A leucine at the very end of the chain lay among the strands, loops and short helical stretch that formed the binding site on the target, a surface antigen domain-containing protein from Methylophaga. The binder was an 80-residue helical minibinder. All structures and outcomes were computed, and none was confirmed by experiment.

Target sequence: MFSSKRLYILSLISVSLITTVTSTEASLDLLAGVEAGIDTDTAMTTHDLQQTQKILSTETIGKSHFWKNEVTGTAYEIVIDHHYSYGHYPCLAYDLIITKENNTQTKSLDACKNSNDQWISITSGATAL

Starting binder: QEERELRAQLRELFRRDPELAKEGLREFLRRASGGRPSPYAGMSLERARIEYRIFTPEERRAFLRFMLEDYLPRARAAAQ

Co-folded model of the target and the binder:
């Protein structure tokens, strides 16, 4: 894995990038549900983020969608409250209920759909790009 | 990881000159919509940040290229 273009022995692994795959998808840290890890030890795994995408894509208002991540011991429940538009982006307001070790918290969250049909968290936009 | 670097460059652009970055984003979005009238007239800085958070990686790359290679050079020339 040596690149002859490297001036130093070190490869620019952060670019490796890389690579690779021509990504049309948003980074995992932008997806709806990333807020589950803010201030608590309940962050969503990749599987949990994929479950969130699936549930939000139903766009069904008022229905409870529950799952538990058996690896982390964290349970999640999503209830979509309503739809709205932000500019030309379709958006959802929803509740995320998080339960771990008999502690339950509820986050009121927003997500908007990008041009690749992924639901992007906009609740944490003040800190992330 | 390229996306992380690209987001850092865009964040720095918005920090250094938020009004210029905001107006550049508005123009970029206008062109991307084929010149249709845009609801982005008078866009706030908060709205601008949300807009580009929703961008795909391809759209972020295109916006950065537009700013560095087209919009900023023209804005600097116009300021003279």
């Amino acid at each position: 894995m040596f690149s002859s273009k490297r001036l130093y022995i070190l490869s620019l692994i952060s670019v490796s990038l890389i690579t690779t795959v021509t990504s049309t998808e948003a980074s995992l840290d932008l997806l709806a549900g990333v807020e589950a890890g803010i201030d608590t030890d309940t962050a969503m795994t990749t599987h949990d983020l994929q479950q969130t995408q699936k549930i939000l894509s139903t766009e069904t208002i008022g229905k409870s969608h529950f799952w538990k991540n058996e690896v982390t011991g964290t349970a999640y429940e999503i209830v979509i409250d309503h739809h709205y538009s932000y500019g030309h982006y379709p958006c959802l307001a929803y509740d995320l209920i998080i339960t771990k070790e008999n502690n339950t918290q509820t986050k009121s969250l927003d997500a908007c759909k990008n041009s690749n049909d992924q639901w992007i968290s906009i609740t944490s936009g003040a800190t992330a790009l | 990881q390229e996306e992380r670097e690209l987001r850092a460059q865009l964040r720095e652009l918005f920090r250094r000159d938020p009004e210029l970055a905001k107006e550049g984003l508005r123009e970029f979005l206008r062109r991307a919509s084929g010149g249709r009238p845009s609801p982005y007239a008078g866009m706030s800085l908060e709205r601008a940040r949300i807009e580009y958070r929703i961008f795909t990686p391809e759209e972020r790359r295109a916006f950065l290229r537009f700013m560095l290679e087209d919009y900023l050079p023209r804005a600097r020339a116009a300021a003279q």

R7Q replaced an arginine in the binder's first helix that formed a salt bridge with target D29 and lay against L30 and L129. Built from the starting design, this variant was predicted to be the weaker binder. It could not be placed reliably, perhaps because glutamine lacked the charge to pair with the aspartate.

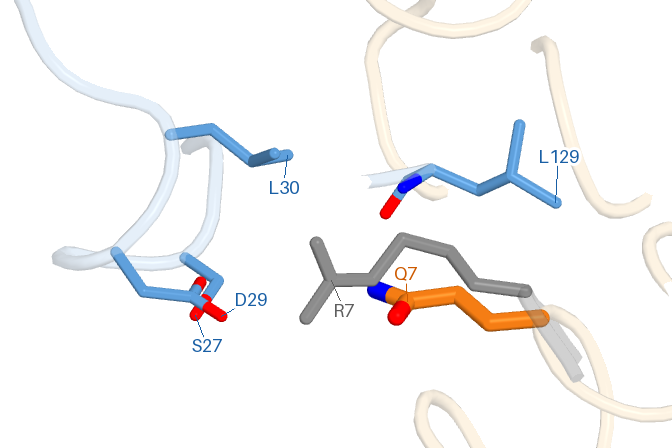
R7Q, with the old side chain in gray, the new one in orange, and target S27, D29, L30 and L129 in blue. Only one of the repeated predictions is pictured each time, with dashes for its possible hydrogen bonds; the text counts only contacts that most of the models share.

P37A changed a loop proline with no steady target contact, and R47D a third-helix arginine that rested on target Y86. With both made, predicted affinity climbed, and the variant became the running best. D47 stayed against Y86 and added hydrogen bonds to it, one through the backbone, while binder P57 lost touch with target A26. The new bonds plausibly helped, though neither substitution was tested alone.

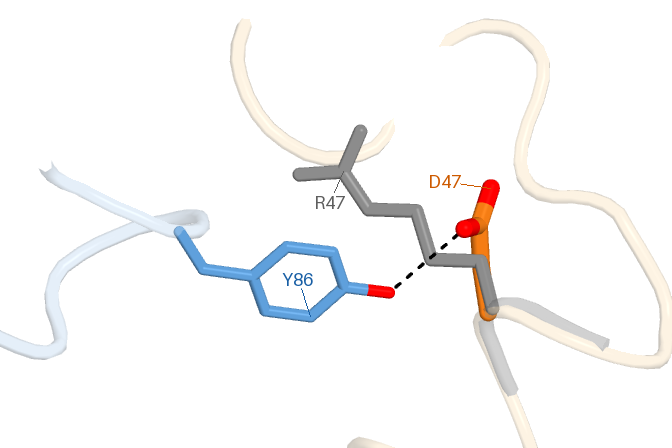
R47D beside target Y86.

In the fourth helix, E58Q altered a residue that grazed target S23, and R61Q one with no regular partner. The pair appeared to have no effect on modelled binding and was not kept. Q58 hydrogen-bonded to the backbone of target S23 and met T24, while Q61 reached target T20 and V21, suggesting that contact along this stretch was worth little.

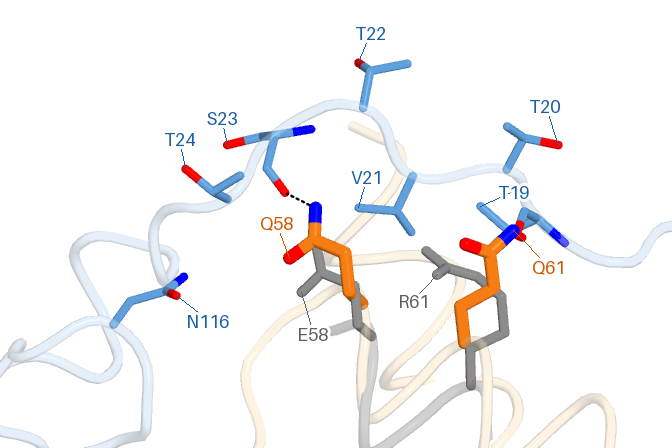
E58Q and R61Q with target T20, V21, S23 and T24.

D47M removed the aspartate bonded to target Y86, and T56K a loop threonine nestled against target N114, S115 and N116. The computed verdict was strongly detrimental. No dependable bound arrangement emerged. Lost hydrogen bonding, a long charged lysine crowding the target loop, or both could have been responsible.

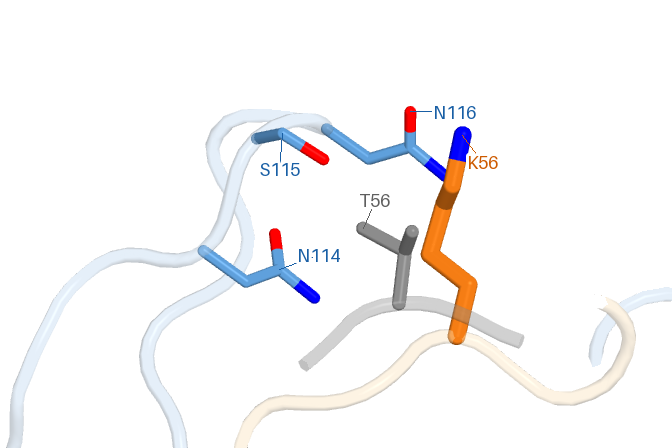
T56K with target N114, S115 and N116.

E3Q neutralized a first-helix glutamate that only brushed target S27 and L30 in the running best. The model suggested that this left affinity lower than before. Q3 still skimmed S27, and such faint contacts did not explain the loss.

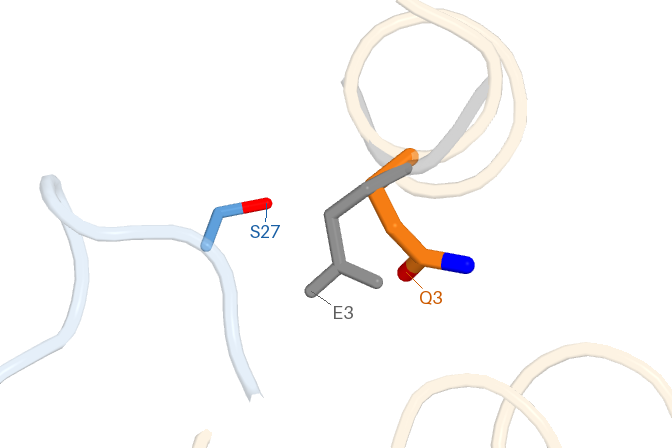
E3Q near target S27.

R7Q, at the salt bridge to target D29, was next combined with F55M, at a loop residue in glancing contact with target Y89. Made from the running best, this variant was predicted to be much the weaker binder. Its position on the target was uncertain, as with R7Q alone, so the missing arginine probably contributed. The share of F55M was unresolved.

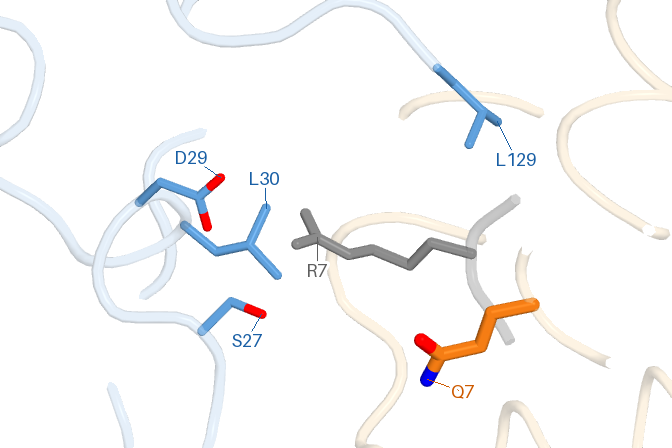
R7Q with target S27, D29, L30 and L129.

R49N shortened a third-helix arginine that just reached target T127, and L72I changed a fourth-helix leucine with no lasting contact. Where these were made, expected affinity slipped. N49 lay against target L129 and hydrogen-bonded to its backbone, while binder R11 lost its own bond to that backbone. The exchange may have been a poor one, although L72I could also have mattered.

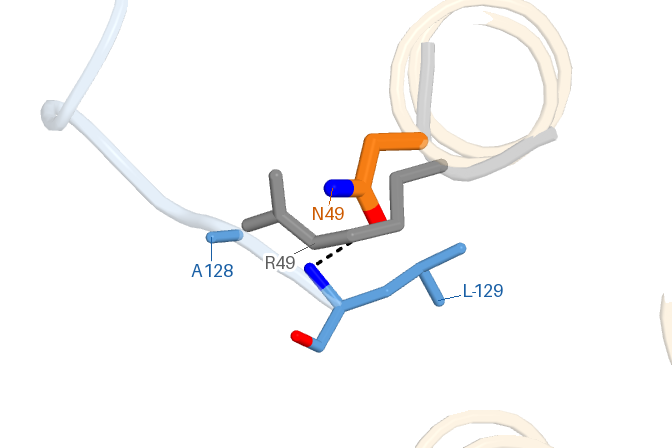
R49N beside target A128 and L129.

R53S cut back a third-helix arginine that leaned on target L30 and A126 and hydrogen-bonded to the backbones of S121 and A126. It appeared to impair predicted binding severely. No reliable complex was obtained, and serine was probably too short to bridge those parts of the target.

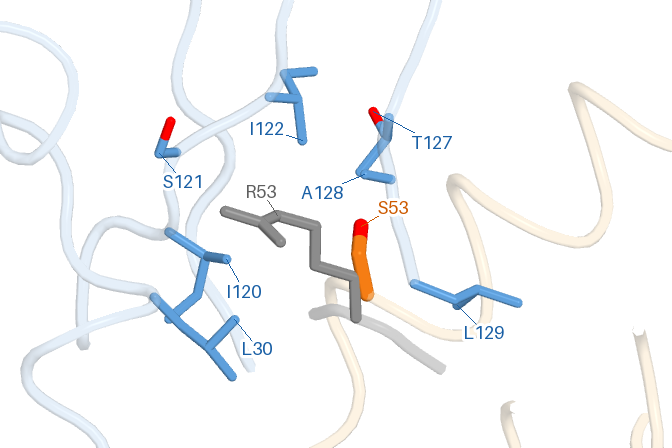
R53S among target L30, S121, I122 and T127.

Q9Y replaced a first-helix glutamine without a steady partner, and R49T the arginine at the fringe of target T127. The variant was computed to be detrimental. Y9 met target I13 and L17, T49 met target L129, and binder R61 gained a hydrogen bond to the backbone of target S23. Both replacements of R49 had now accompanied a decline, hinting that the arginine was useful, though neither was isolated.

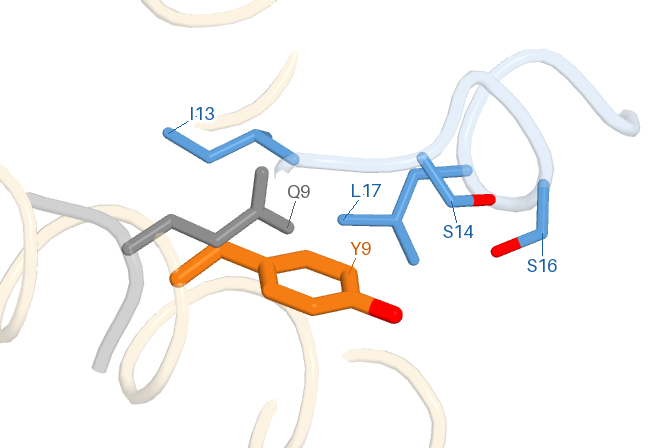
Q9Y with target I13, S14, S16 and L17.

A41E put a charge on a binder loop position that had no consistent target contact. The model left affinity about where it was, and the substitution was not carried forward. E41 found no partner either, consistent with a side chain facing solvent.

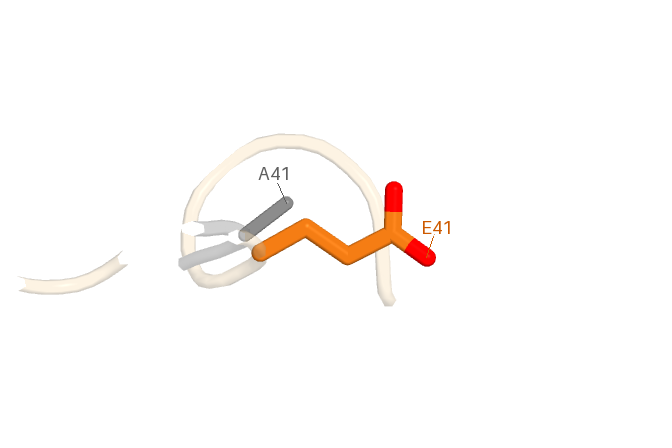
A41E, with no target residue close enough to be drawn.

E2R reversed a first-helix charge that made no steady contact, and T56S trimmed the threonine lying against target N114, S115 and N116. The resulting binder was predicted to be far weaker than the running best. It had no well-defined placement. Together with T56K, this suggested that the loop suited threonine's compact, branched shape, but each variant carried a second substitution.

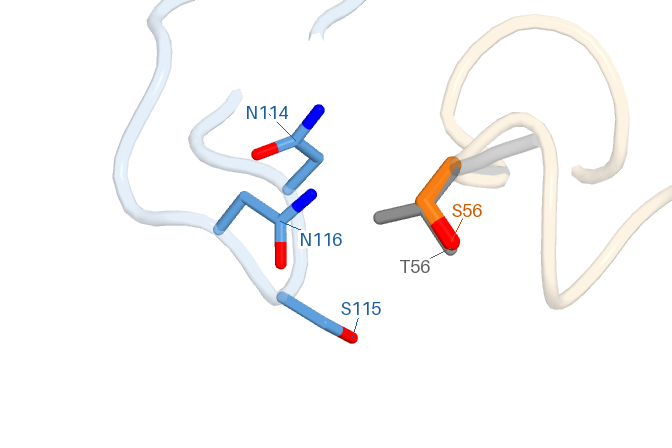
T56S with target N114, S115 and N116.

In the fourth helix, P57A replaced a proline that lightly touched target S23, and L68F enlarged a leucine with no regular target contact. With these in place, modelled affinity fell sharply. The bound arrangement was uncertain, and the old contacts offered little explanation. The bulkier phenylalanine might have disturbed the binder's own packing.

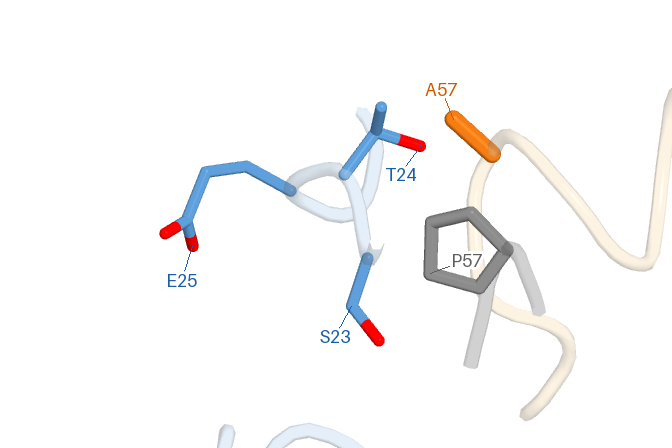
P57A near target S23, T24 and E25.

Y52L exchanged a third-helix tyrosine resting on target L129 for a smaller, aliphatic side chain. It appeared to improve predicted binding greatly and entered the running best. L52 kept the contact with L129, but the binder shifted, and its Y40 came against target Y86. Leucine probably fitted the terminal leucine more snugly, letting the wider interface settle.

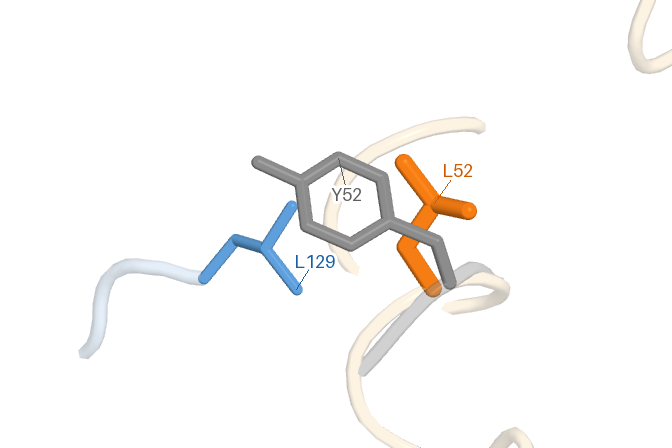
Y52L beside target L129.

M43F changed a loop methionine with no stable contact, and P57Y the proline that now sat against target S23 and E25. The predicted verdict was beneficial, and both were carried forward. Neither new ring steadily touched the target. Elsewhere, binder R36 and P39 reached target H88 and binder E3 hydrogen-bonded to target S27, while binder R53 lost a bond to the backbone of target A128 and binder E58 left target T24. The benefit seemed indirect and could not be assigned to either substitution.

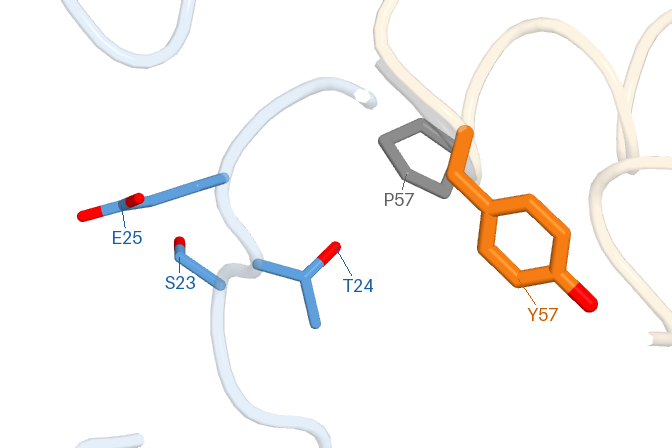
P57Y with target S23, T24 and E25.

I50H and I54V altered two third-helix isoleucines, the first lying on target Y86 and I122, the second on Y89, C112, N114 and I122. The model put affinity lower than before. H50 hydrogen-bonded to the backbone of Y86 and spread onto Y89 and C112, and binder T56 gained contact with target N114 and S115. However, V54 no longer reached I122, and binder R36 and R53 parted from target H88 and L30, respectively. A polar ring and a shorter side chain may have filled this largely hydrophobic patch less well.

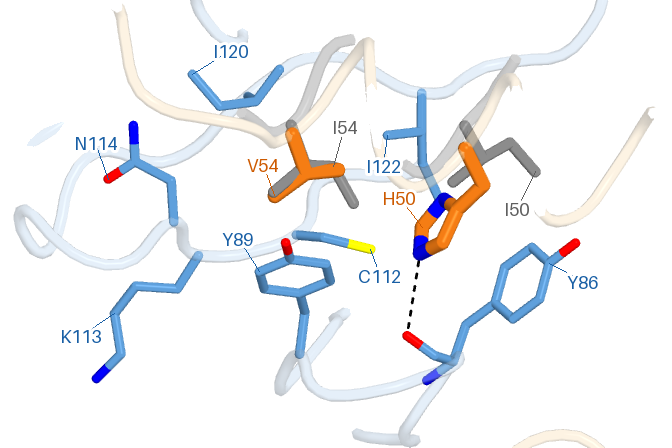
I50H and I54V against target Y86, Y89, C112, N114 and I122.

E51Q and E59L removed glutamates in the third and fourth helices that hydrogen-bonded to target Y89 and S115, respectively. Built from the running best, this variant was predicted to bind far more weakly. No trustworthy placement was found. Carboxylates accept hydrogen bonds well from hydroxyl groups, so either loss could have been costly.

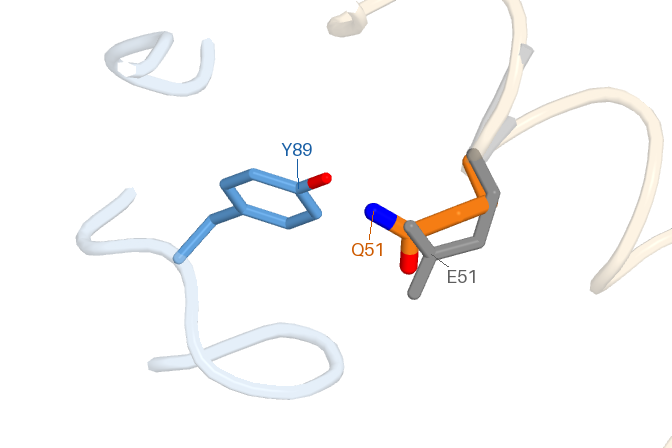
E51Q beside target Y89.

The best design overall carried P37A, M43F, R47D, Y52L and P57Y, and was predicted to bind far better than the start, with a confidently modelled interface.

Final binder: QEERELRAQLRELFRRDPELAKEGLREFLRRASGGRASPYAGFSLEDARIELRIFTYEERRAFLRFMLEDYLPRARAAAQ

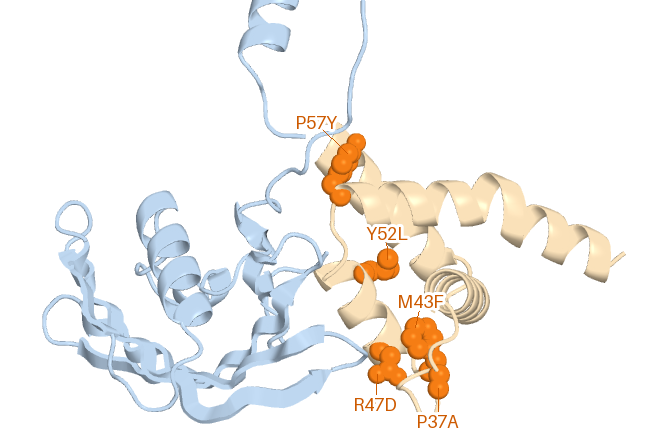
The whole final complex, with the target in pale blue, the binder in pale orange and the side chains that differ from the start as orange spheres.

The predictions favored a binder whose third helix laid aliphatic side chains on the target: I50 and I54 on the patch formed by target Y86, Y89, C112 and I122, and leucine rather than tyrosine at 52 against target L129. They also favored two long, positive side chains, R7 to pair with target D29 and R53 to reach the target backbone at S121, along with glutamate over glutamine at binder position 3. Single substitutions supported the choices at 3, 7, 52 and 53.

Less certainly, paired substitutions supported the two isoleucines, D47 at target Y86, E51 at target Y89, E59 at target S115 and a compact T56 beside target N116. The changes to avoid were shortening the interface arginines, neutralizing the hydrogen-bonding carboxylates and putting smaller or polar residues in place of the isoleucines. Extra contacts with the target's I13 to T24 stretch brought no predicted gain.